# Reshaping a minibinder against a DUF2004 domain-containing protein

The surface this binder covers on its target, a DUF2004 domain-containing protein, spans a helix, several strands and the loops nearby. Methionine, alanine and aromatic side chains lie there among many glutamates and aspartates. The binder has 63 residues and meets this surface with two helices.

Target sequence: MSDHADEVTRREHAARQAIKNGFDMEDEESGVAMFVAFHLEELAPDYWQARTGTPRPDPSAVLDVLELHGHWGEDDEMEYFDFTLPGGVTDYVISVHFDAKGKVAEISMES

Starting binder: SEFERKMAQFERFREFLVRFFEARGVEPEEAERRAGRLVRRFMRRRAERYGLLEEYAPYLKPR

This is the structural model for those sequences.
């Protein structure tokens, strides 16, 4: 298994953990909170029923259905890891930015 | 156009942000200001990501 593939796997896991660890629905400037709140308003209860088992999931349950959309940028395409909701239902992502040392530097909502 | 469709999406998101801030206790005028600042930041980052700064420039200034 290549060192690059191992590092991609490590960064995906680190990104998912950082999203969960920084999650705060009361933080009015959190991009993760904005992403979650927006999509809970915009997507139909049937979408959530299919993906989470309930038509009105707790906000943290939304994080559990995120899919890696891709990774790109500098550092051999490992600078940004973008996560979104399954099913092609949104143009928005949660983007995790890694610094040159391979550590999470920022998490933002992007379009 | 794609650009016009994307601008409409940003306006819908701005309207959501106003409600998001107000629900969290932000005063109406401040909620409008914050929503505007955040959407302009999103537009700037998108423009930088995709090399579109010239096209977006008129929209990146506060009113």
């Amino acid at each position: 298994m290549s060192d690059h593939a191992d590092e991609v796997t490590r960064r995906e896991h680190a990104a998912r953990q950082a999203i969960k660890n920084g999650f705060d629905m009361e933080d009015e400037e959190s991009g993760v909170a904005m992403f979650v709140a927006f999509h809970l308003e915009e997507l139909a209860p049937d979408y959530w029923q299919a993906r989470t088992g309930t038509p009105r999931p707790d906000p943290s349950a939304v994080l559990d259905v995120l899919e890696l959309h891709g990774h790109w940028g500098e550092d051999d395409e490992m600078e940004y890891f973008d996560f979104t909701l399954p099913g092609g239902v949104t143009d928005y992502v949660i983007s995790v930015h890694f610094d040159a040392k391979g550590k999470v530097a920022e998490i933002s909502m992007e379009s | 156009s794609e650009f016009e469709r994307k601008m409409a999406q940003f306006e819908r998101f701005r309207e959501f942000l106003v409600r998001f801030f107000e629900a969290r206790g932000v005063e109406p005028e401040e909620a409008e200001r914050r929503a505007g600042r955040l959407v302009r930041r999103f537009m700037r980052r998108r423009a930088e990501r995709y090399g579109l700064l010239e096209e977006y420039a008129p929209y990146l200034k506060p009113r």

All structures and binding outcomes here come from computation, not measurement. Each step makes substitutions in the template, the best design so far.

## Step 1: R12K and E22R

Neither Arg12 nor Glu22, on the binder's first helix, touches the target steadily. Replacing them leaves predicted binding about the same, and the template stands. Lys12 forms a salt bridge with target Glu42 while Arg22 finds no partner. Exposed ion pairs compete with water, which may explain the lack of gain.

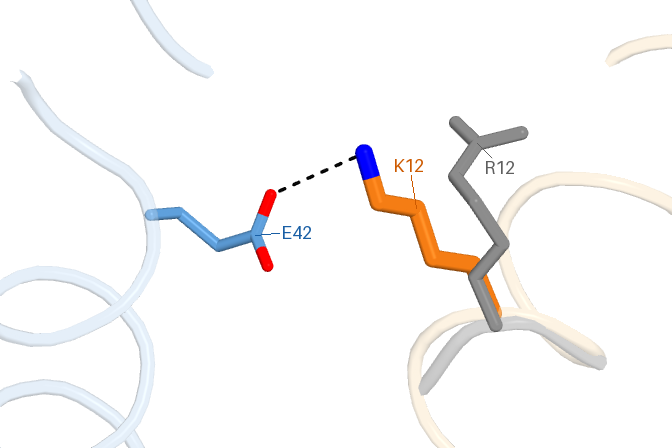
R12K beside target Glu42, with the old side chain gray, the new one orange and target residues blue. These views use one predicted model apiece and draw its polar contacts as dashes; only those that persist from model to model count as bonds in the text.

## Step 2: R24M

Binder Arg24, on the first helix, hydrogen-bonds to the backbone of target Met25 and lies against Glu28. Methionine is predicted to weaken binding and is dropped. It rests on target Glu26 and Glu28, apparently too little compensation for what arginine supplied, and binder Phe16 loses touch with target Glu41.

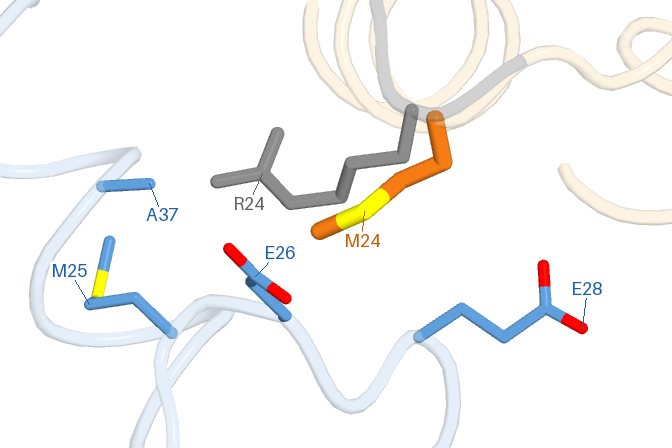
R24M with target Met25, Glu26 and Glu28.

## Step 3: F16Y and R49S

Binder Phe16 covers Ala37, Phe38 and Glu41 on the target helix. Arg49, on the binder's second helix, lies against target Trp72, pairs with Asp82 and hydrogen-bonds to Ser95. By the model, the variant is far less likely to bind, so both residues stay. It cannot be placed reliably on the target, leaving no contacts to show which substitution is responsible.

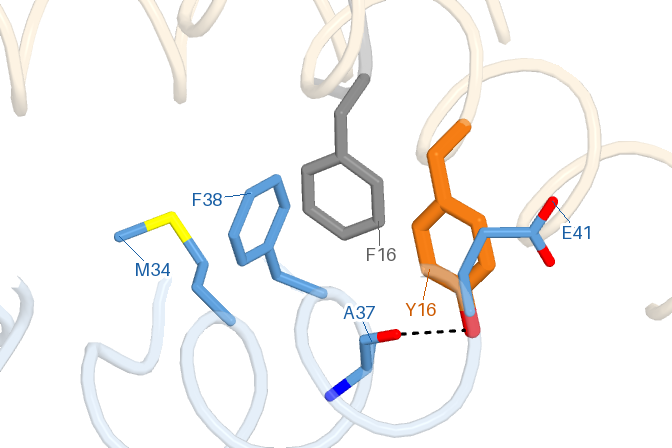
F16Y with target Ala37, Phe38 and Glu41.

## Step 4: F20R

On the binder's first helix, Phe20 touches target Glu28, Ala33, Met34 and Ala37. Arginine is predicted to strengthen binding, and F20R enters the template. The ring's contacts give way to a hydrogen bond with the backbone of target Met25, while binder Gln9 and Phe13 reach target Tyr92 and Met34, respectively. A positive hydrogen-bond donor probably suits this acidic loop better than a hydrophobic ring.

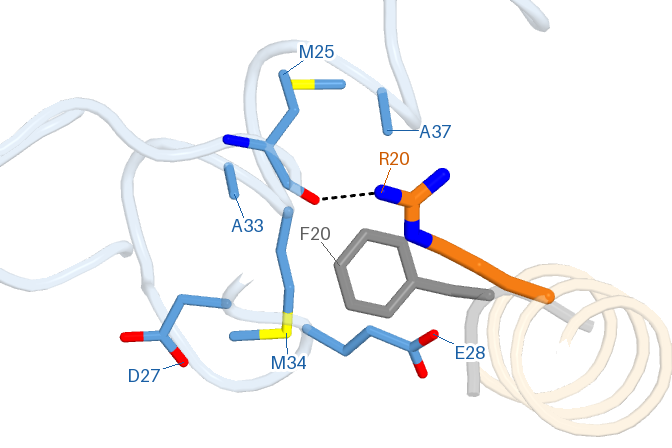
F20R with target Met25, Glu28, Ala33, Met34 and Ala37.

## Step 5: L17M and F42Y

Binder Leu17 touches target Met34, and binder Phe42, on the second helix, touches target Met34, Tyr92 and Met109. Predicted binding weakens, so neither substitution is kept. Met17 preserves its contact, but Tyr42 loses target Tyr92, and binder Phe10 leaves target Ser111. The added hydroxyl may fit poorly, though the methionine could also contribute.

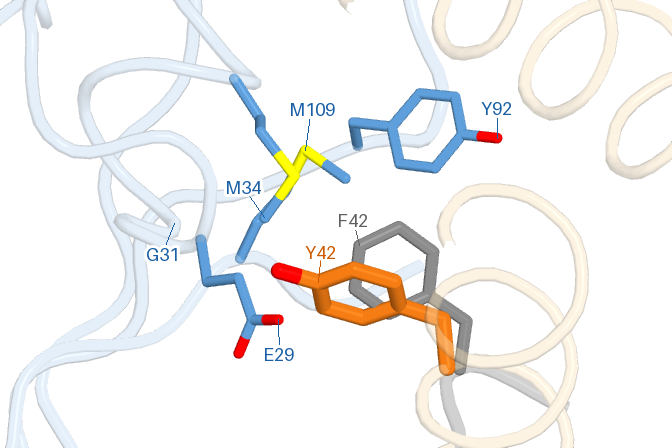
F42Y with target Met34, Tyr92 and Met109.

## Step 6: F13I and R20I

Binder Phe13 nestles among target Met34, Phe38, Tyr92 and Met109, while binder Arg20 holds the target's Met25 backbone. The model makes this variant far less likely to bind, and it is set aside. Ile13 reaches neither methionine, and Ile20 has no lasting contact. Poorer packing and the missing hydrogen bond may both matter.

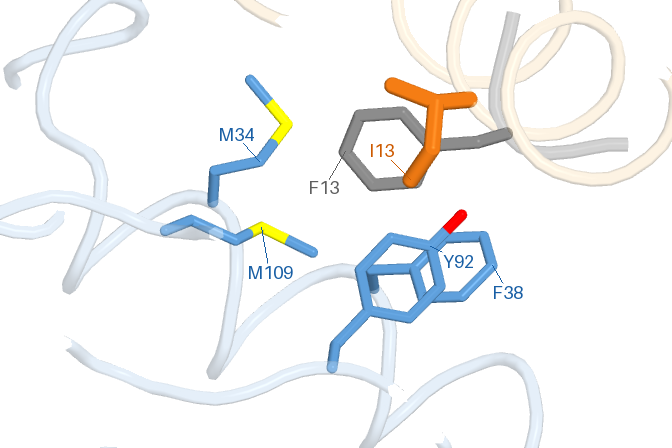
F13I with target Met34, Phe38, Tyr92 and Met109.

## Step 7: Q9F and R19N

On the binder's first helix, Gln9 touches target Tyr92 and Arg19 pairs with target Glu41. The substitutions are predicted to weaken binding greatly and are discarded. Phe9 lies against target Asp91 and Tyr92, with a backbone hydrogen bond to the latter, but Asn19 loses the salt bridge. That loss is a plausible cause, though it is not tested alone.

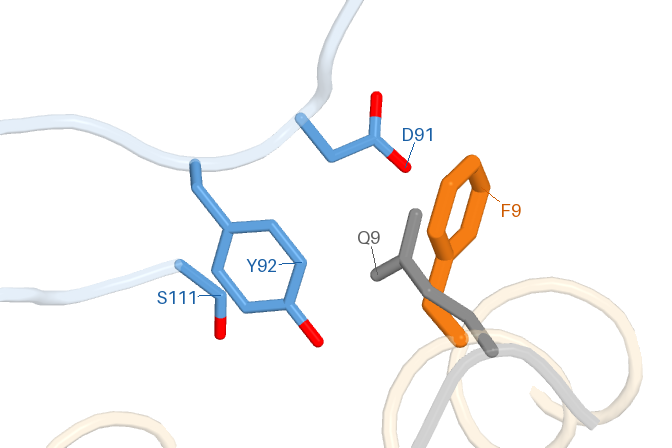
Q9F with target Asp91 and Tyr92.

## Step 8: R20W and R41H

Binder Arg20 bonds to the target's Met25 backbone, and Arg41, on the binder's second helix, grazes target Glu29. This variant is less likely to bind, by the model, so both arginines remain. Trp20 covers the patch that Phe20 did and bonds to the backbone of target Glu28, while His41 makes no steady contact. As in step 4, charge may matter more than coverage at position 20, although R41H clouds the comparison.

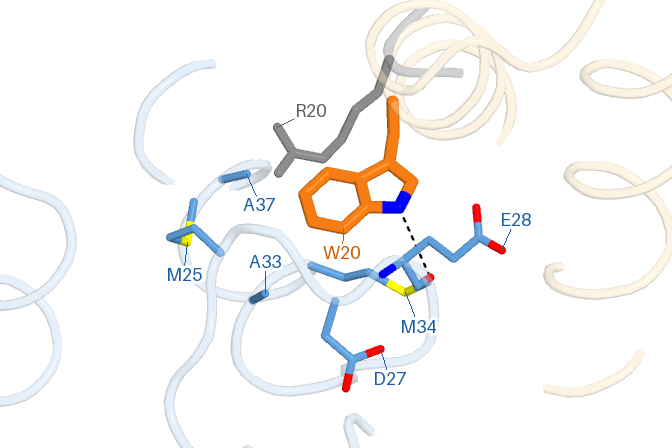
R20W with target Met25, Glu28, Ala33, Met34 and Ala37.

## Step 9: R24F and R46Y

Binder Arg24 bonds to the target's Met25 backbone and now pairs with its Glu28. Arg46, on the binder's second helix, only brushes target Ser111. Together the substitutions are predicted to strengthen binding, and both join the template. Phe24 lies across target Glu26 and Glu28, Tyr46 settles on target Ser111, and binder Arg20 shifts its bond to the backbone of target Asp27. Broad rings may cover these loops well, but neither can be credited alone.

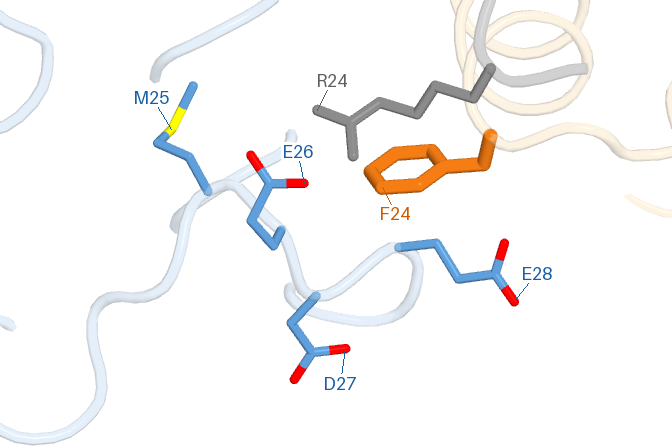
R24F with target Met25, Glu26, Asp27 and Glu28.

## Step 10: R12K and F42L

In this template, binder Arg12 pairs with target Glu42, and binder Phe42 touches only target Met109. Predicted binding strengthens greatly, and both substitutions are carried forward. Lys12 keeps the salt bridge and also lies along its partner, while Leu42 meets target Tyr92, Glu110 and Ser111. Binder Arg20 regains the target's Met25 backbone. R12K made little difference in step 1, which hints that leucine's smaller shape helps, although the background differed there.

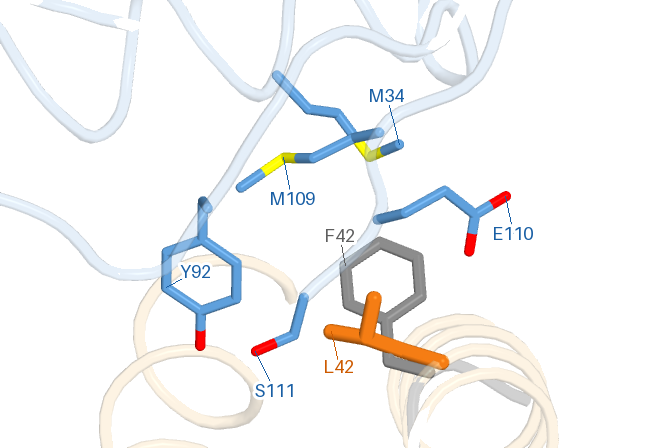
F42L with target Tyr92, Met109, Glu110 and Ser111.

## Step 11: F21D and L42H

Phe21, on the binder's first helix, rests on target Glu28 and Glu29, and binder Leu42 on target Tyr92, Glu110 and Ser111. Binding becomes far less likely in the model, so the template holds. Asp21 puts a negative charge beside target Glu28, and His42 moves to target Met109, bonding to its backbone. Repulsion and the loss of leucine's packing are both likely costs.

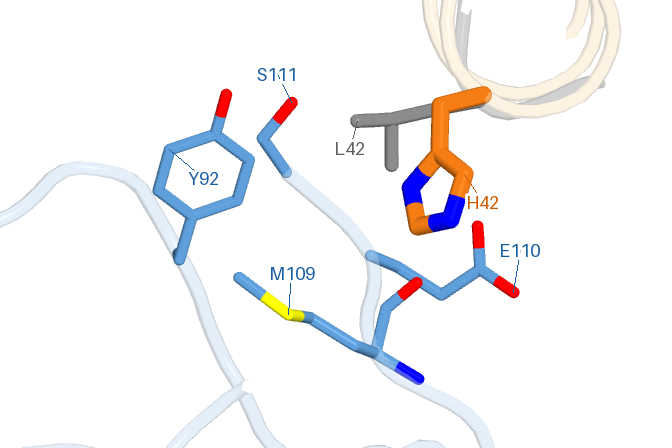
L42H with target Tyr92, Met109, Glu110 and Ser111.

## Step 12: F13W and R49Y

Binder Phe13 contacts target Phe38, Tyr92 and Met109, while binder Arg49 engages target Trp72 and Asp82. The pair is predicted to weaken binding and is not adopted. Trp13 adds target Met34, and Tyr49 keeps target Trp72 but loses the salt bridge. Binder Phe10, Lys12 and Phe16 also lose packing, so the larger ring may disturb the first helix.

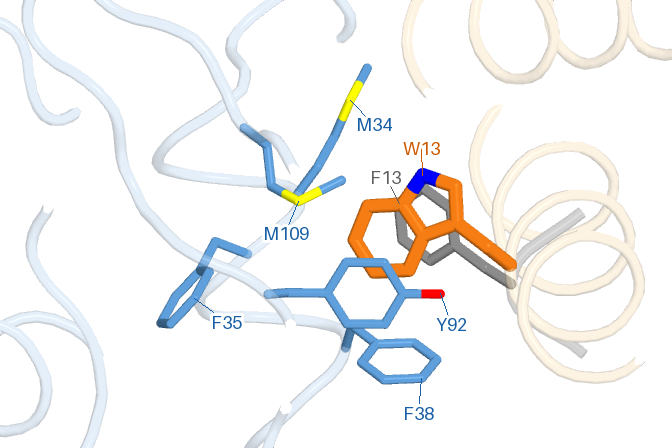
F13W with target Met34, Phe38, Tyr92 and Met109.

## Step 13: Y46Q

Binder Tyr46 lies against Ser111, the last residue of the target chain. With glutamine, the model finds binding less likely, and tyrosine stays. Gln46 touches the same serine, so the contacts do not explain the difference. A rigid ring may simply cover it better.

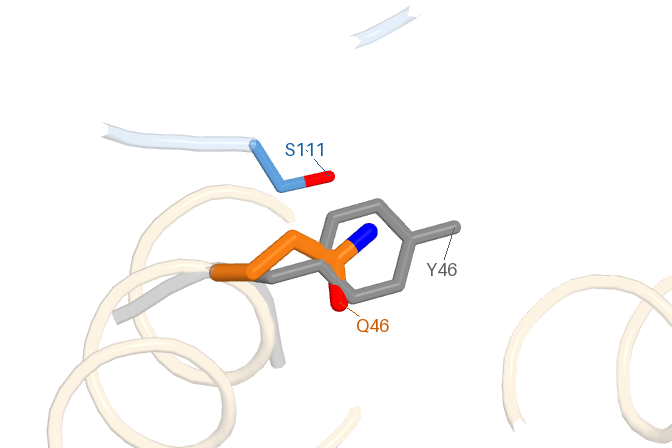
Y46Q with target Ser111.

## Step 14: F16V

Binder Phe16 spans target Ala37, Phe38 and Glu41. Valine is predicted to weaken binding sharply and is rejected. It keeps target Phe38 and Glu41 but misses Ala37. This short, branched side chain probably underfills the site, and it is also less suited to a helix.

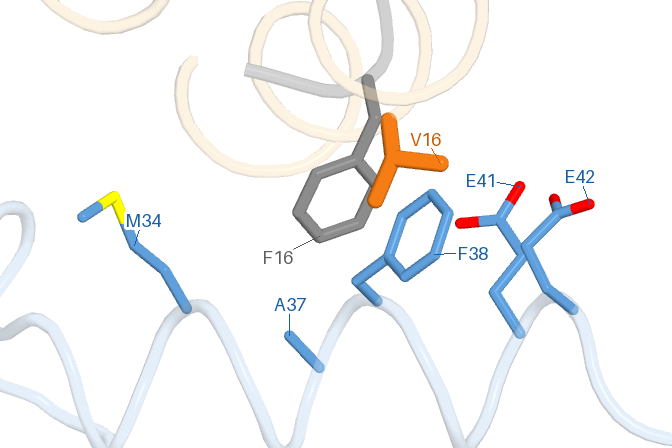
F16V with target Ala37, Phe38 and Glu41.

## Step 15: Q9H and Y50S

Binder Gln9 now touches target Asp91 and Tyr92, hydrogen-bonding to the aspartate. Tyr50, on the binder's second helix, skims target Ser111. The variant is about as likely to bind, by the model, and the template is unchanged. His9 keeps both neighbors, with a backbone hydrogen bond to target Tyr92, while Ser50 has no steady partner. Both positions appear tolerant.

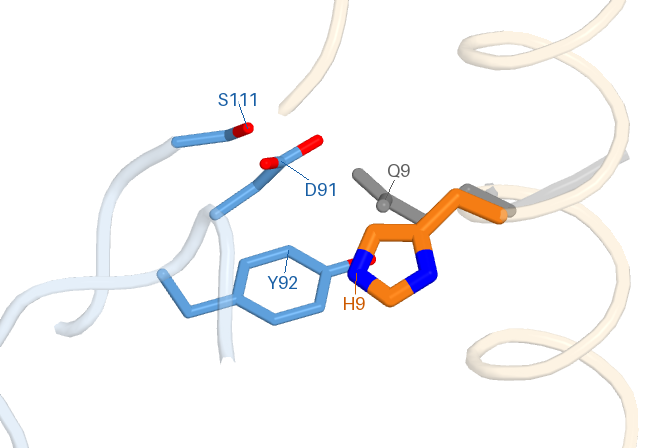
Q9H with target Asp91 and Tyr92.

## Step 16: F16M and R41H

Binder Phe16 sits on target Ala37, Phe38 and Glu41, and binder Arg41 now forms salt bridges with target Glu106 and Glu110. Weaker binding is predicted, so neither substitution is retained. Met16 touches only target Phe38, and His41 loses the bridges. Either loss could account for the decline.

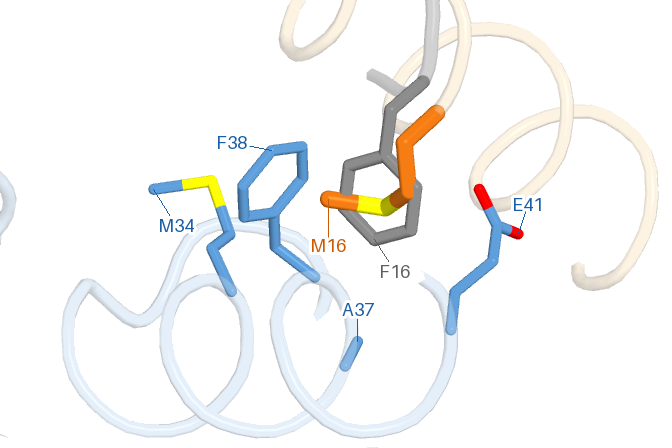
F16M with target Ala37, Phe38 and Glu41.

## Step 17: Q9Y and R34I

Binder Gln9 contacts target Asp91 and Tyr92, while Arg34, on the binder's second helix, pairs with target Glu28. Predicted binding hardly changes, and the template stays. Tyr9 gains hydrogen bonds along the target from Thr90 to Tyr92, whereas Ile34 merely grazes target Glu29. A gain may offset a loss, or neither may matter much.

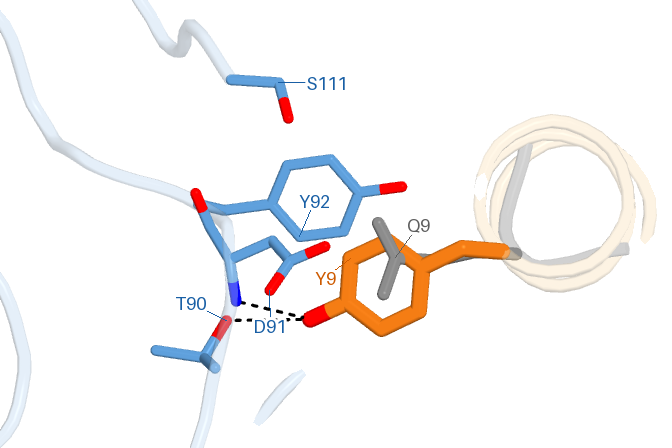
Q9Y with target Thr90, Asp91 and Tyr92.

## Step 18: F10S and F24Y

On the binder's first helix, Phe10 touches target Ser111, and Phe24 covers target Glu26 and Glu28. The model rates this variant less likely to bind, so both phenylalanines remain. Ser10 only brushes target Tyr92, while Tyr24 keeps its packing and bonds to the target's Met25 backbone. Binder Glu2 also comes near target Asp91. The missing ring and this repulsion may outweigh the new bond, but the substitutions are not separated.

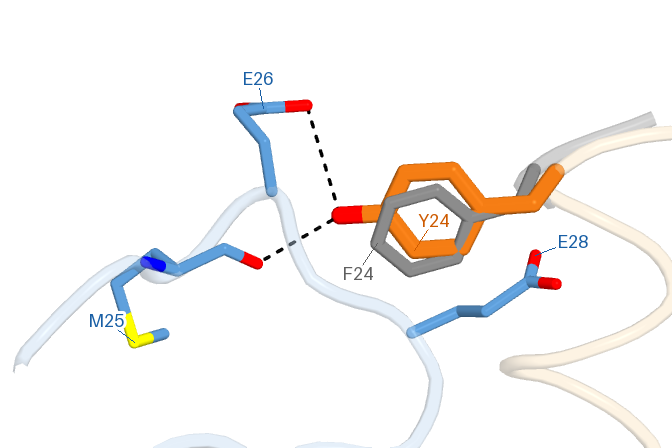
F24Y with target Met25, Glu26 and Glu28.

## Step 19: F16I and R19H

Binder Phe16 lies over target Ala37, Phe38 and Glu41, and binder Arg19 pairs with that same glutamate. The substitutions are predicted to weaken binding severely and are left out. Ile16 trades target Ala37 for Glu42, and His19 makes no lasting contact. The result echoes steps 7 and 14, suggesting that both changes may be costly.

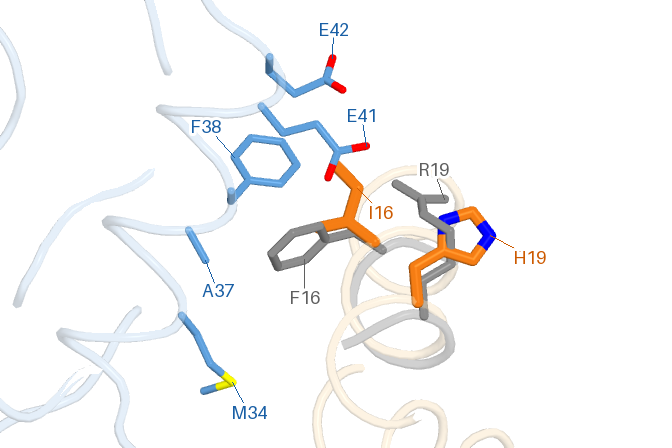
F16I and R19H with target Ala37, Phe38, Glu41 and Glu42.

## The resulting design

The best design is the template from step 10, carrying R12K, F20R, R24F, F42L and R46Y. By the model it is far more likely to bind than the start, and its interface is predicted with confidence.

Final binder: SEFERKMAQFEKFREFLVRRFEAFGVEPEEAERRAGRLVRRLMRRYAERYGLLEEYAPYLKPR

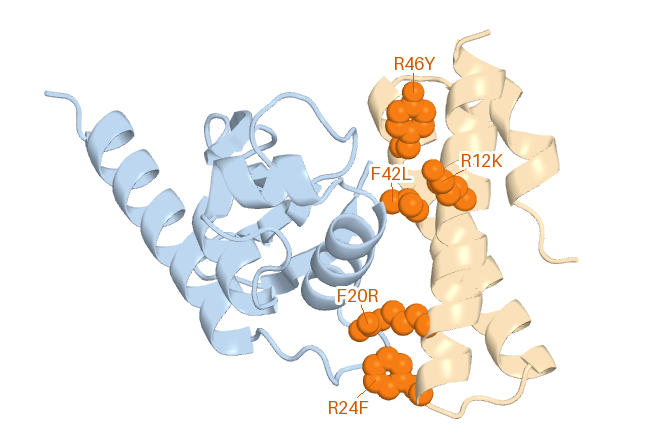
The final complex, with the target pale blue, the binder pale orange and side chains that differ from the start as orange spheres.

## What this target wants

The predictions favor a hydrophobic center, with binder Phe16 on target Ala37 and Phe38, Phe13 among target Phe38, Tyr92 and Met109, and Leu42 beside target Tyr92 and Ser111. The evidence is clearest for Phe16, since every variant replacing it fares worse. Toward the edges they favor rings at binder positions 10, 21, 24 and 46, though only Tyr46 is tested alone.

Around this center, they favor positive side chains facing the target's acidic surface. Binder Arg20 bonds to the backbone of target Met25 and Asp27 and helps on its own. Paired substitutions give weaker support to binder Arg19, Arg41 and Arg49, which face target Glu41, Glu106 and Glu110, and Asp82, respectively. Binder positions 9, 22 and 50 appear more forgiving.

The predictions argue against valine or isoleucine in place of the central phenylalanines, polar rings at binder position 42, and an acid beside target Glu28. Added contacts alone do not ensure stronger predicted binding: shape and charge must also suit the site.